Student: The target is the RQC P-site tRNA stabilizing factor from Acidithiobacillaceae, or possibly one domain of it: MRLDLFLKMSRLIKRRSLAKEICDAGCVHINGRVAKAGAEVKAADVLTIDIRERLIRARILRLPQRVEGPEGVVEMLSEVPE

The starting design is an antibody Fv: VH: QVQLQESGPGLVKPSETLSLTCTVSGGSISSSKNIWGWIRQPPGKGLEWIGSILYTGRTYYNPSLKSRVTISVDTSKNQFSLKMNSMTAADTAVYYCARGESLDSDDLFPWGPPPFAYWGQGTLVTVSS VL: QSALTQPPSVSGAPGQRVAISCTGSSADIGESRPVHWYQQLPRTAPKLLIYGSNKRPSGVPDRFSGSQSGTSASLVITGLQPEDEADYFCQSRDLSMRLRVFGTGTKVTVL

Structure prediction before any mutation:
């Protein structure tokens, strides 16, 4: 599943166009590597969404088949000190 | 309830390092819902964001200042601090610390920056030769 | 280096309406980039006045209101009072540069 679509389908980001904008700005990492909107995601991947001064870190539990979540689709992770 | 107070020297010589501390009372600095920021204002001029820090130590800096700024947090003292190297006359300003709020309106992505809901009184720092 | 553009000053008589614009690029202001407003009374720290473009914190009178359209945001003060004489700053984010950006500031004068 494309990263931008997953962000919308999981309700982490409400609109796919916004998800694409955030990805294209370099704000999203998959397993520690910066990812573009078209990158593929899978279960067990760890997403970091850093929109300066706002940080979400989440593990993908499954790929949703409809717009649903984030509960049951991702596991929210604690922030890690740098 | 929450109060922030800046402390540090009011006078710094050119080329020296500014060191300021913000002491937080009436609330804990260890909060995943808050961001802790430094902002300055040259006399008679506007506000400039210097940088911010999460209680975990993650920092965000204004790119124009990043090369000479370090922000740190000491959760055991309920404090966060600013160091700014190579001070010049252009750095003369009132320096504020502030607490940003993660509000319910943050249900949108991408969000704007967290609003600074609480501010210290400010401390004037003069850089004089 | 970006700043949001505000008029340097606006003025009004007591009881009148004044409006303060805050203008940026589509990267600075938009649906996903809410605007905050701060009031700074003379010789005091800034105070949060409006957040999320149109929301008032507790204790802010309802004569202060905010709105956003396109690449512009507006702060409106109705029923202008002498204590509203202050500097007003907008703030948003430049997502393309990932900066927190303040406006240039507007001095409100009560005649």
């Amino acid at each position: 599943m494309r990263l931008d679509l997953f962000l919308k389908m999981s309700r982490l980001i409400k609109r796919r166009s916004l998800a694409k904008e955030i990805c294209d700005a370099g704000c999203v990492h998959i397993n520690g590597r910066v990812a573009k909107a078209g990158a593929e995601v899978k279960a067990a991947d760890v997403l970091t969404i850093d929109i300066r001064e706002r940080l979400i870190r989440a593990r993908i539990l499954r790929l949703p088949q409809r717009v649903e979540g984030p509960e049951g689709v991702v596991e929210m992770l604690s922030e890690v000190p740098e | 309830q929450v109060q922030l107070q800046e402390s540090g020297p009011g006078l710094v010589k050119p080329s020296e390092t500014l060191s300021l501390t913000c002491t937080v009372s009436g609330g804990s600095i260890s909060s995943s819902k808050n961001i802790w920021g430094w902002i300055r204002q040259p006399p008679g001029k506007g506000l400039e964001w210097i940088g911010s820090i999460l209680y975990t130590g993650r920092t965000y800096y204004n790119p124009s200042l990043k090369s000479r700024v370090t922000i740190s947090v000491d959760t055991s003292k309920n404090q966060f601090s600013l160091k700014m190297n190579s001070m010049t006359a252009a750095d003369t300003a009132v320096y504020y610390c502030a607490r940003g709020e993660s509000l319910d309106s943050d249900d949108l992505f991408p969000w704007g920056p967290p609003p600074f809901a609480y501010w210290g009184q400010g401390t004037l720092v003069t850089v004089s030769s | 280096q970006s700043a949001l553009t505000q008029p340097p000053s606006v003025s009004g008589a007591p009881g009148q309406r004044v409006a303060i614009s805050c203008t940026g690029s589509s990267a600075d202001i938009g649906e996903s980039r809410p605007v905050h407003w701060y009031q700074q009374l003379p010789r005091t720290a800034p105070k949060l006045l409006i957040y999320g473009s149109n929301k008032r914190p507790s204790g802010v009178p309802d004569r202060f209101s905010g709105s956003q359209s396109g690449t512009s945001a507006s702060l409106v003060i109705t029923g202008l009072q002498p204590e509203d004489e202050a500097d007003y700053f907008c703030q948003s984010r430049d997502l393309s540069m990932r900066l927190r950006v303040f406006g240039t500031g507007t001095k409100v004068t009560v005649l």

How does it sit?

Tutor: Nothing here is measured: structures and outcomes alike are computed predictions. H: and L: mark the binder's heavy and light chains, each numbered sequentially, and target residues have no prefix.

The interface centres on the target's D50 to I56 stretch. H:R58 and H:Y60 bond to D50, H:S52 and L:R100 to E53, and L:R93 lies against R52. CDR-H3 covers the hydrophobic L18, I22, I51 and I56, while CDR-L1 forms salt bridges with R15 and E21. This is our initial working design.

Student: Is the variant with H:P110L, L:L95F, L:L99V and L:R100Y going to bind worse?

Tutor: Yes, far worse, the prediction says. H:P110 loses the rigid ring that rests on L18, I22 and I51, and L:R100 loses the charge that pairs with E53. The other two positions only graze the target. No reliable pose emerges, so the cause stays open.

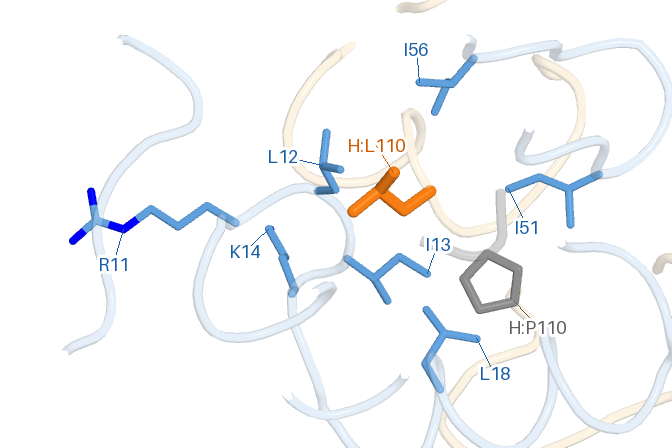
H:P110L near L18, I51 and I56, with the old side chain gray, the new one orange and target residues blue. In every panel, a dashed line is a polar contact in that particular model; some don't hold up in repeat predictions, and the text doesn't count them.

Student: Gain, loss or no change from H:T56N, H:G112Q, H:F116Y and L:L99E?

Tutor: A predicted loss. L:E99 gains a salt bridge to R52, H:N56 still touches P81, and H:Q112 keeps the backbone hydrogen bond to R54. But H:S52 stops packing against E53, and H:Y60 against D50, which may outweigh the new charge pair.

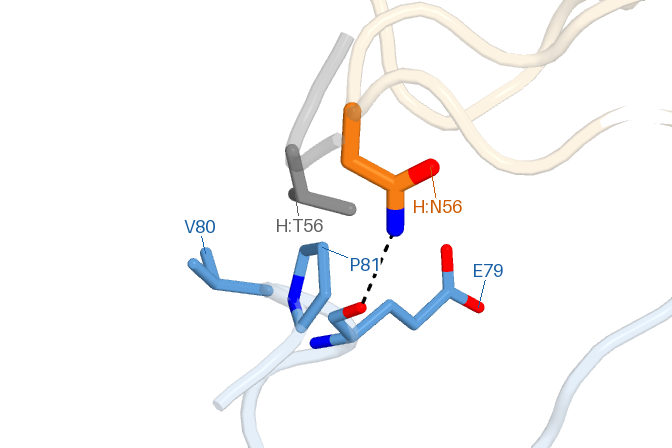
H:T56N beside E79, V80 and P81.

Student: Will H:Y60N, H:D106N, H:L108A and L:R93P let the binder engage more strongly?

Tutor: No, less strongly in the model, with no dependable pose. H:D106 and H:L108 have no steady contacts to lose. Likelier causes are removing H:Y60's ring from D50, R52 and E53, and L:R93's hydrogen bonds from the I51 and R52 backbone.

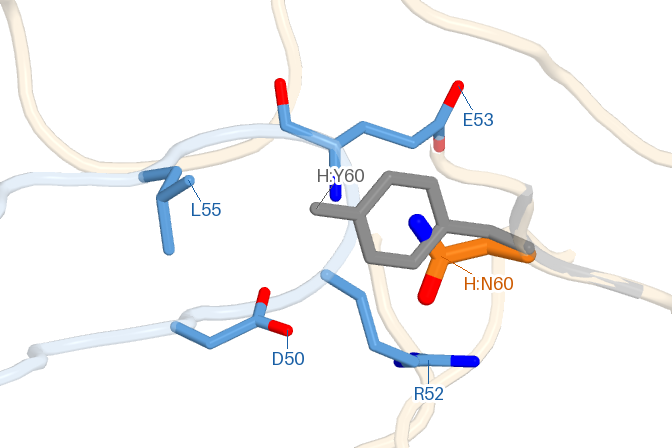
H:Y60N on the earlier pose, with D50, R52, E53 and L55.

Student: Tighter or looser binding after H:P114L and L:R98Q?

Tutor: Looser, as predicted. H:L114 keeps proline's contact with R54 but not E53, and L:Q98 lets go of R52. H:G112's backbone bond to R54 also disappears, perhaps because the proline helps shape that loop.

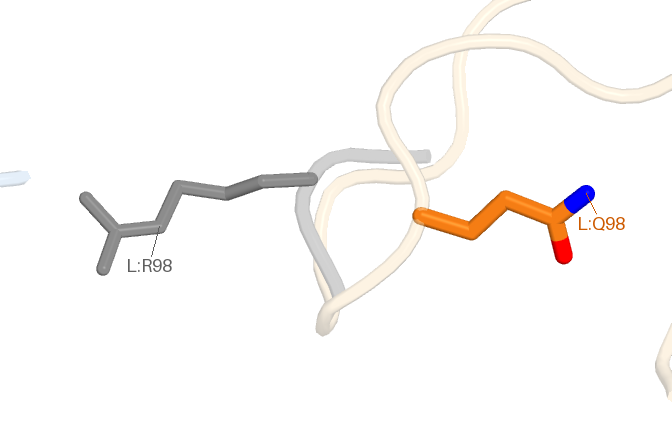
L:R98Q, with no target residue near enough to draw.

Student: Is it true that H:F109W, H:G112K, H:P114Q and L:R98Y would leave binding unaffected?

Tutor: No, predicted binding drops. All four positions contact the target, between R52 and I56. Tryptophan may crowd I56, and lysine brings positive charge toward R54, but the pose is too uncertain to confirm either idea.

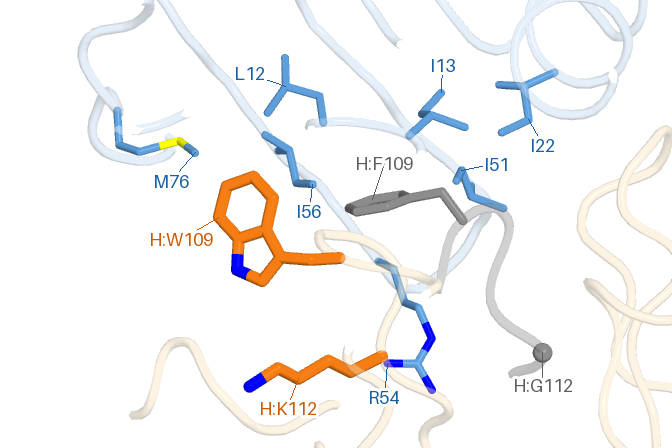
H:F109W and H:G112K on the earlier pose, with I51, R54 and I56.

Student: Does the variant with H:F109Y and L:R100S bind worse?

Tutor: Yes, it is expected to be far worse, and it finds no convincing pose. Tyrosine adds a hydroxyl to a ring lying against hydrophobic I56, and serine may be too short to reach E53 as arginine does. Either could be responsible.

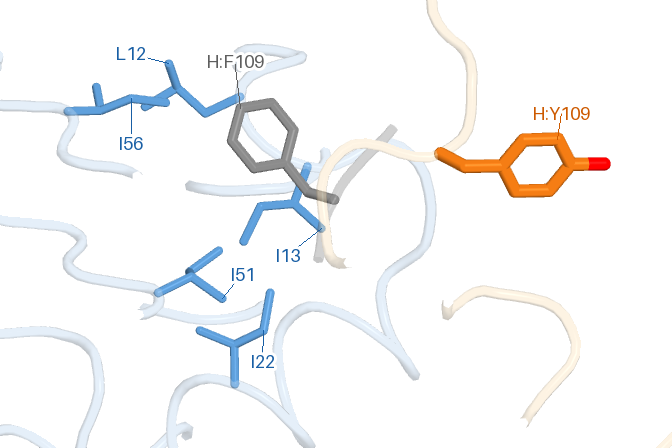
H:F109Y on the earlier pose, with I22, I51 and I56.

Student: Gain, loss or no change from H:S102N, H:F109L, H:P113L and H:P115T?

Tutor: A predicted gain, and this becomes the working design. H:N102 turns a glancing contact with R54 into a hydrogen bond, H:L109 stays on I56, H:L113 settles against R52, and H:T115 makes no steady contact.

The pose shifts, bringing H:L108 onto L18 and R52, and H:W111 onto I56, though H:Y60 leaves R52 and L:R93 loses its bond to I51. Exchanging two prolines may let the loop fit better, but no single mutation can take the credit.

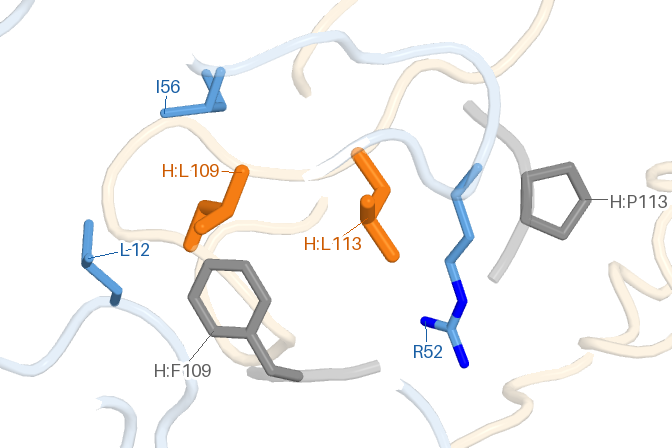
H:F109L and H:P113L with L12, R52 and I56.

Student: Will H:Y60F, H:L108D, L:R33G and L:R93M strengthen engagement?

Tutor: No, modelled binding weakens. H:D108 bonds to K14's backbone and pairs with R15, but leaves I51 and R52. Phenylalanine lacks the hydroxyl that bonds to D50, and the salt bridges from L:R33 to E21 and L:R93 to E53 vanish. The new bonds apparently cannot replace the old.

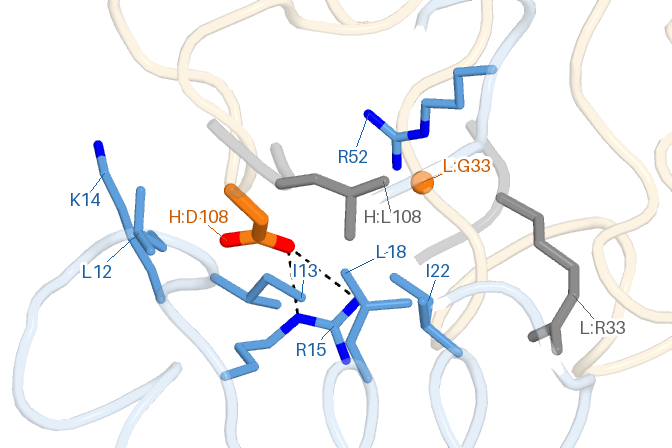
H:L108D and L:R33G with K14, R15, L18 and R52.

Student: Tighter or looser after H:D107P and H:L108M?

Tutor: Looser, by the prediction. Position H:107 only skims the target either way. H:M108 keeps L18 but trades I51 and R52 for K14 and R15. Aspartate makes the same move and also fares worse, so that shift may be unfavorable, even though H:L109 and H:W111 gain contacts here.

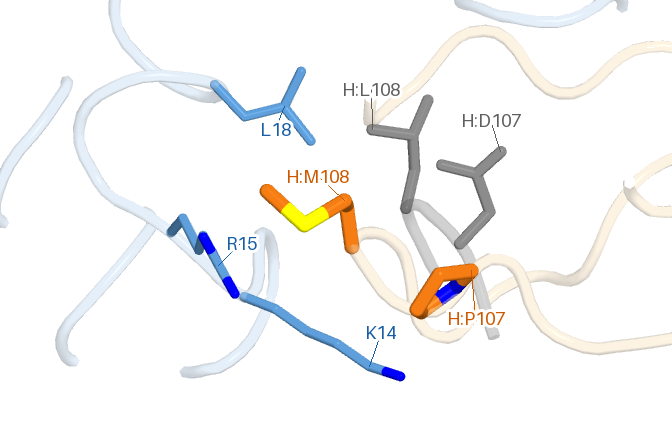
H:L108M and H:D107P with K14, R15 and L18.

Student: Would L:R93Q and L:R100F leave binding unaffected?

Tutor: No, computed binding falls sharply, and no trustworthy pose remains. Both arginines form salt bridges with E53. Removing them together plausibly leaves that carboxylate short of partners, and phenylalanine cannot donate a hydrogen bond.

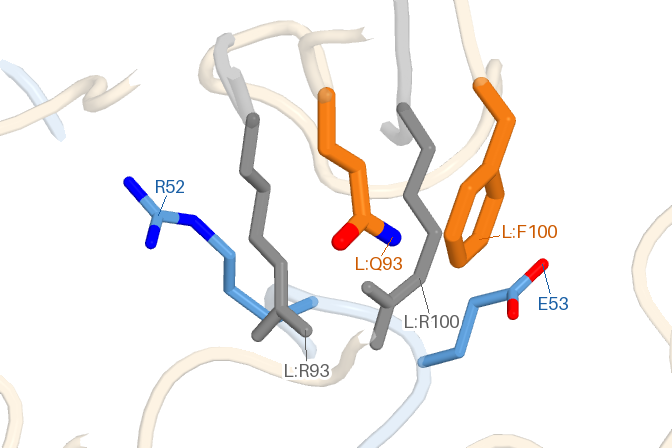
L:R93Q and L:R100F with R52 and E53.

Student: Is the variant with H:L113I, H:F116W, L:R33T and L:R93Y going to bind worse?

Tutor: Yes, worse in the model. H:I113 only brushes R52, where leucine packs, and H:W116 remains marginal. L:Y93 still lies against R52, but the salt bridges from L:R93 to E53 and L:R33 to E21 are gone. New contacts from CDR-H1 to R54 seem not to compensate.

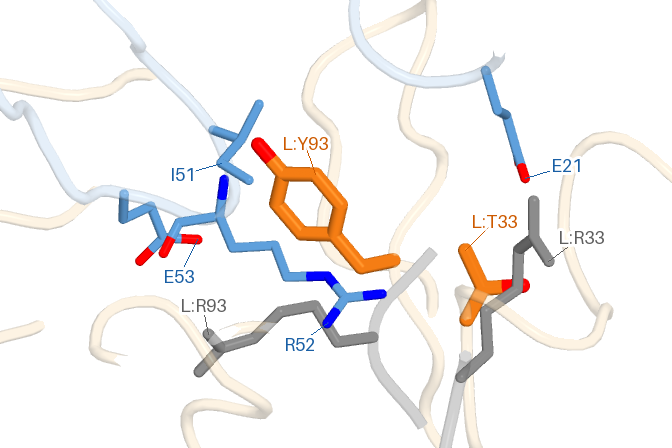
L:R93Y and L:R33T with E21, I51, R52 and E53.

Student: Gain, loss or no change from L:S32L, L:L99R and L:R100N?

Tutor: A predicted gain, so all three join the working design. L:L32 keeps serine's contact with L18 and backbone bond to R52, and its larger hydrophobic side chain also covers E21 and I22 on the target's helix. L:R99 has no steady contact, though its neighbor L:R98 gains a salt bridge to D50.

L:N100 holds E53 by a hydrogen bond instead of a salt bridge. A charge is therefore dispensable there, at least while L:R93 is present.

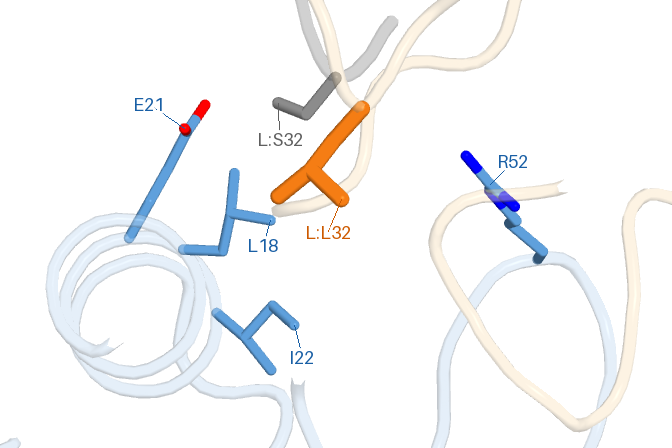
L:S32L with L18, E21, I22 and R52.

Student: Will H:Y60D, H:D107T, H:G112N and L:R33G let the binder engage more strongly?

Tutor: No, far less strongly by prediction, without a reliable pose. In the working design H:D107 pairs with R52, H:G112 bonds to it through its backbone, and L:R33 pairs with E21. Both binder charges go, while H:D60 would put a negative one near D50 and E53, probably repelling them.

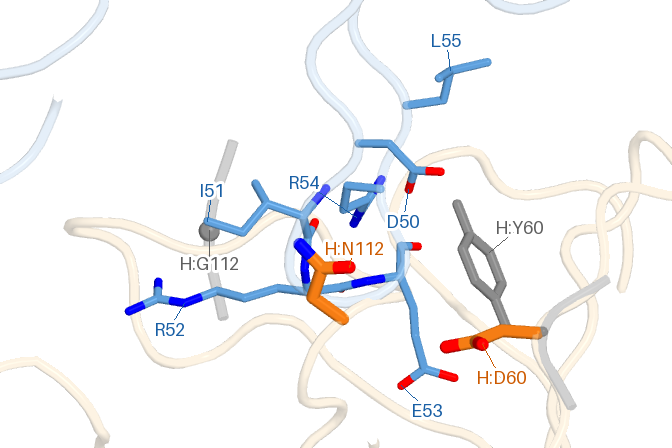
H:Y60D and H:G112N on the earlier pose, with D50 through L55.

Student: Tighter or looser after H:Y60H, H:L108I, L:R98K and L:N100D?

Tutor: Much looser, the model says, and the pose is uncertain. These look conservative, but L:D100 turns E53's hydrogen-bond donor into a like charge. Histidine and lysine may miss the bonds that H:Y60 makes to D50 and L:R98 to D50 and G26, while isoleucine reshapes the contact with L18.

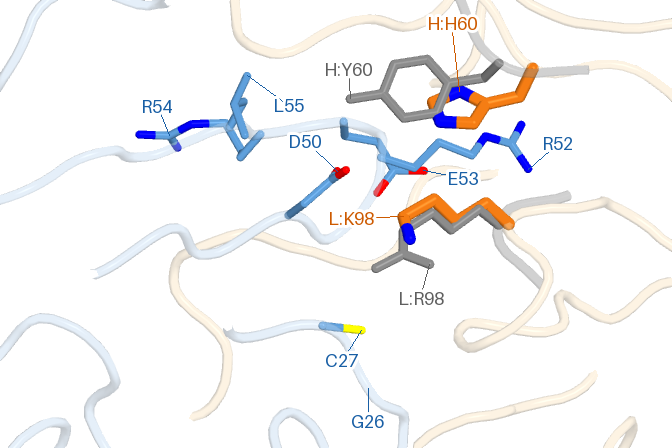
L:R98K and H:Y60H with G26, D50, R52 and E53.

Student: Is it true that H:L54N and L:L95G would leave binding unaffected?

Tutor: No, predicted binding rises, and the working design takes both. Leucine at H:54 hardly touches the target, whereas asparagine's amide hydrogen-bonds to E53's backbone. Next door, H:Y55 now packs against R54 and bonds to it.

These gains may outweigh the costs: L:G95 gives up I51, L:R98 loses its D50 salt bridge, H:P114 leaves R54, and positive H:K33 comes close to that arginine. Neither mutation is tested alone.

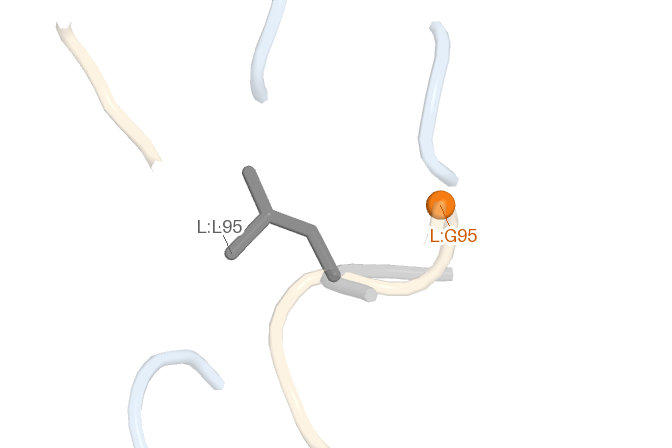
L:L95G, with no target residue within drawing range.

Student: Is the variant with H:L109G, H:W111E and L:M97L going to bind worse?

Tutor: Yes, far worse as modelled, with no credible pose. H:L109 lies on I51 and R52, H:W111 on I49, I51, R54 and I56, and L:M97 on E21, I22, A25, C27 and I51. Glycine removes a side chain, glutamate puts charge on a largely hydrophobic patch, and branched leucine may fit less well than flexible methionine. Together they probably uncover I51.

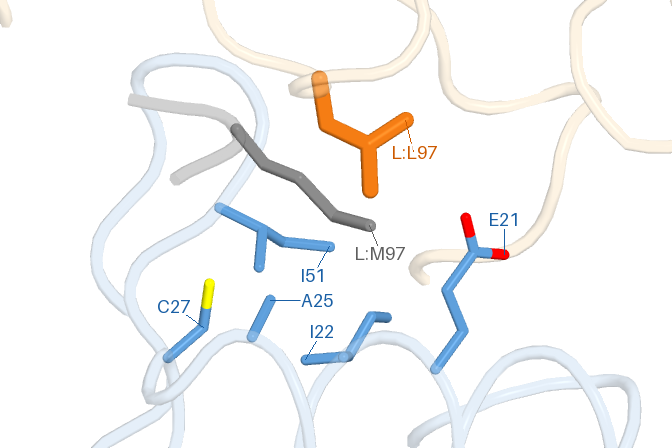
L:M97L with E21, I22, A25, C27 and I51.

Student: Which design is best overall?

Tutor: The one carrying H:L54N, H:S102N, H:F109L, H:P113L, H:P115T, L:S32L, L:L95G, L:L99R and L:R100N. It is predicted to bind far better than the start, with a confidently modelled interface: VH: QVQLQESGPGLVKPSETLSLTCTVSGGSISSSKNIWGWIRQPPGKGLEWIGSINYTGRTYYNPSLKSRVTISVDTSKNQFSLKMNSMTAADTAVYYCARGENLDSDDLLPWGLPTFAYWGQGTLVTVSS VL: QSALTQPPSVSGAPGQRVAISCTGSSADIGELRPVHWYQQLPRTAPKLLIYGSNKRPSGVPDRFSGSQSGTSASLVITGLQPEDEADYFCQSRDGSMRRNVFGTGTKVTVL

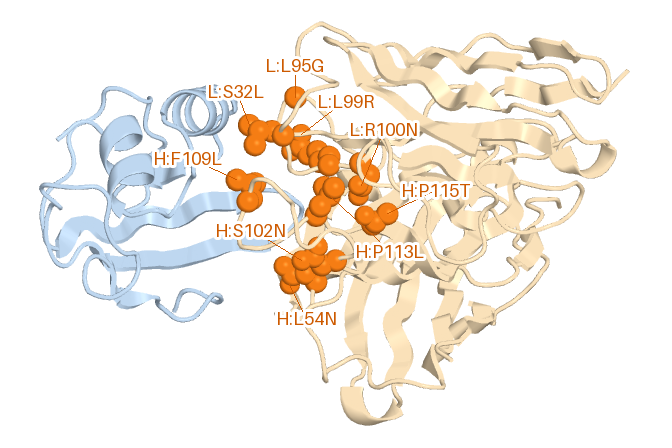
The final complex, with the target pale blue, the binder pale orange and side chains changed from the start as orange spheres.

Student: What does this target want from a binder?

Tutor: The predictions favor hydrophobic cover over L18, I22, I49, I51 and I56, supplied by H:L108, H:L109, H:W111, L:L32 and L:M97.

Beside that patch, they favor matched polar partners. D50 takes H:R58 and the hydroxyl of H:Y60. E53 takes the charge of L:R93 and hydrogen bonds from H:S52, L:N100 and, at its backbone, H:N54. R52 takes the acid H:D107, packing from H:L113 and H:P114, and backbone bonds, including one from H:G112. R54 takes H:Y55, and R15 takes L:E31.

They disfavor acids facing D50 or E53, stripping the hydrophobic cover, and aromatics at L:100. Every variant replacing H:Y60, H:L108, H:G112, L:R33, L:R93 or L:R98 also fares worse. Since mutations always come in groups, each single-position preference remains an inference.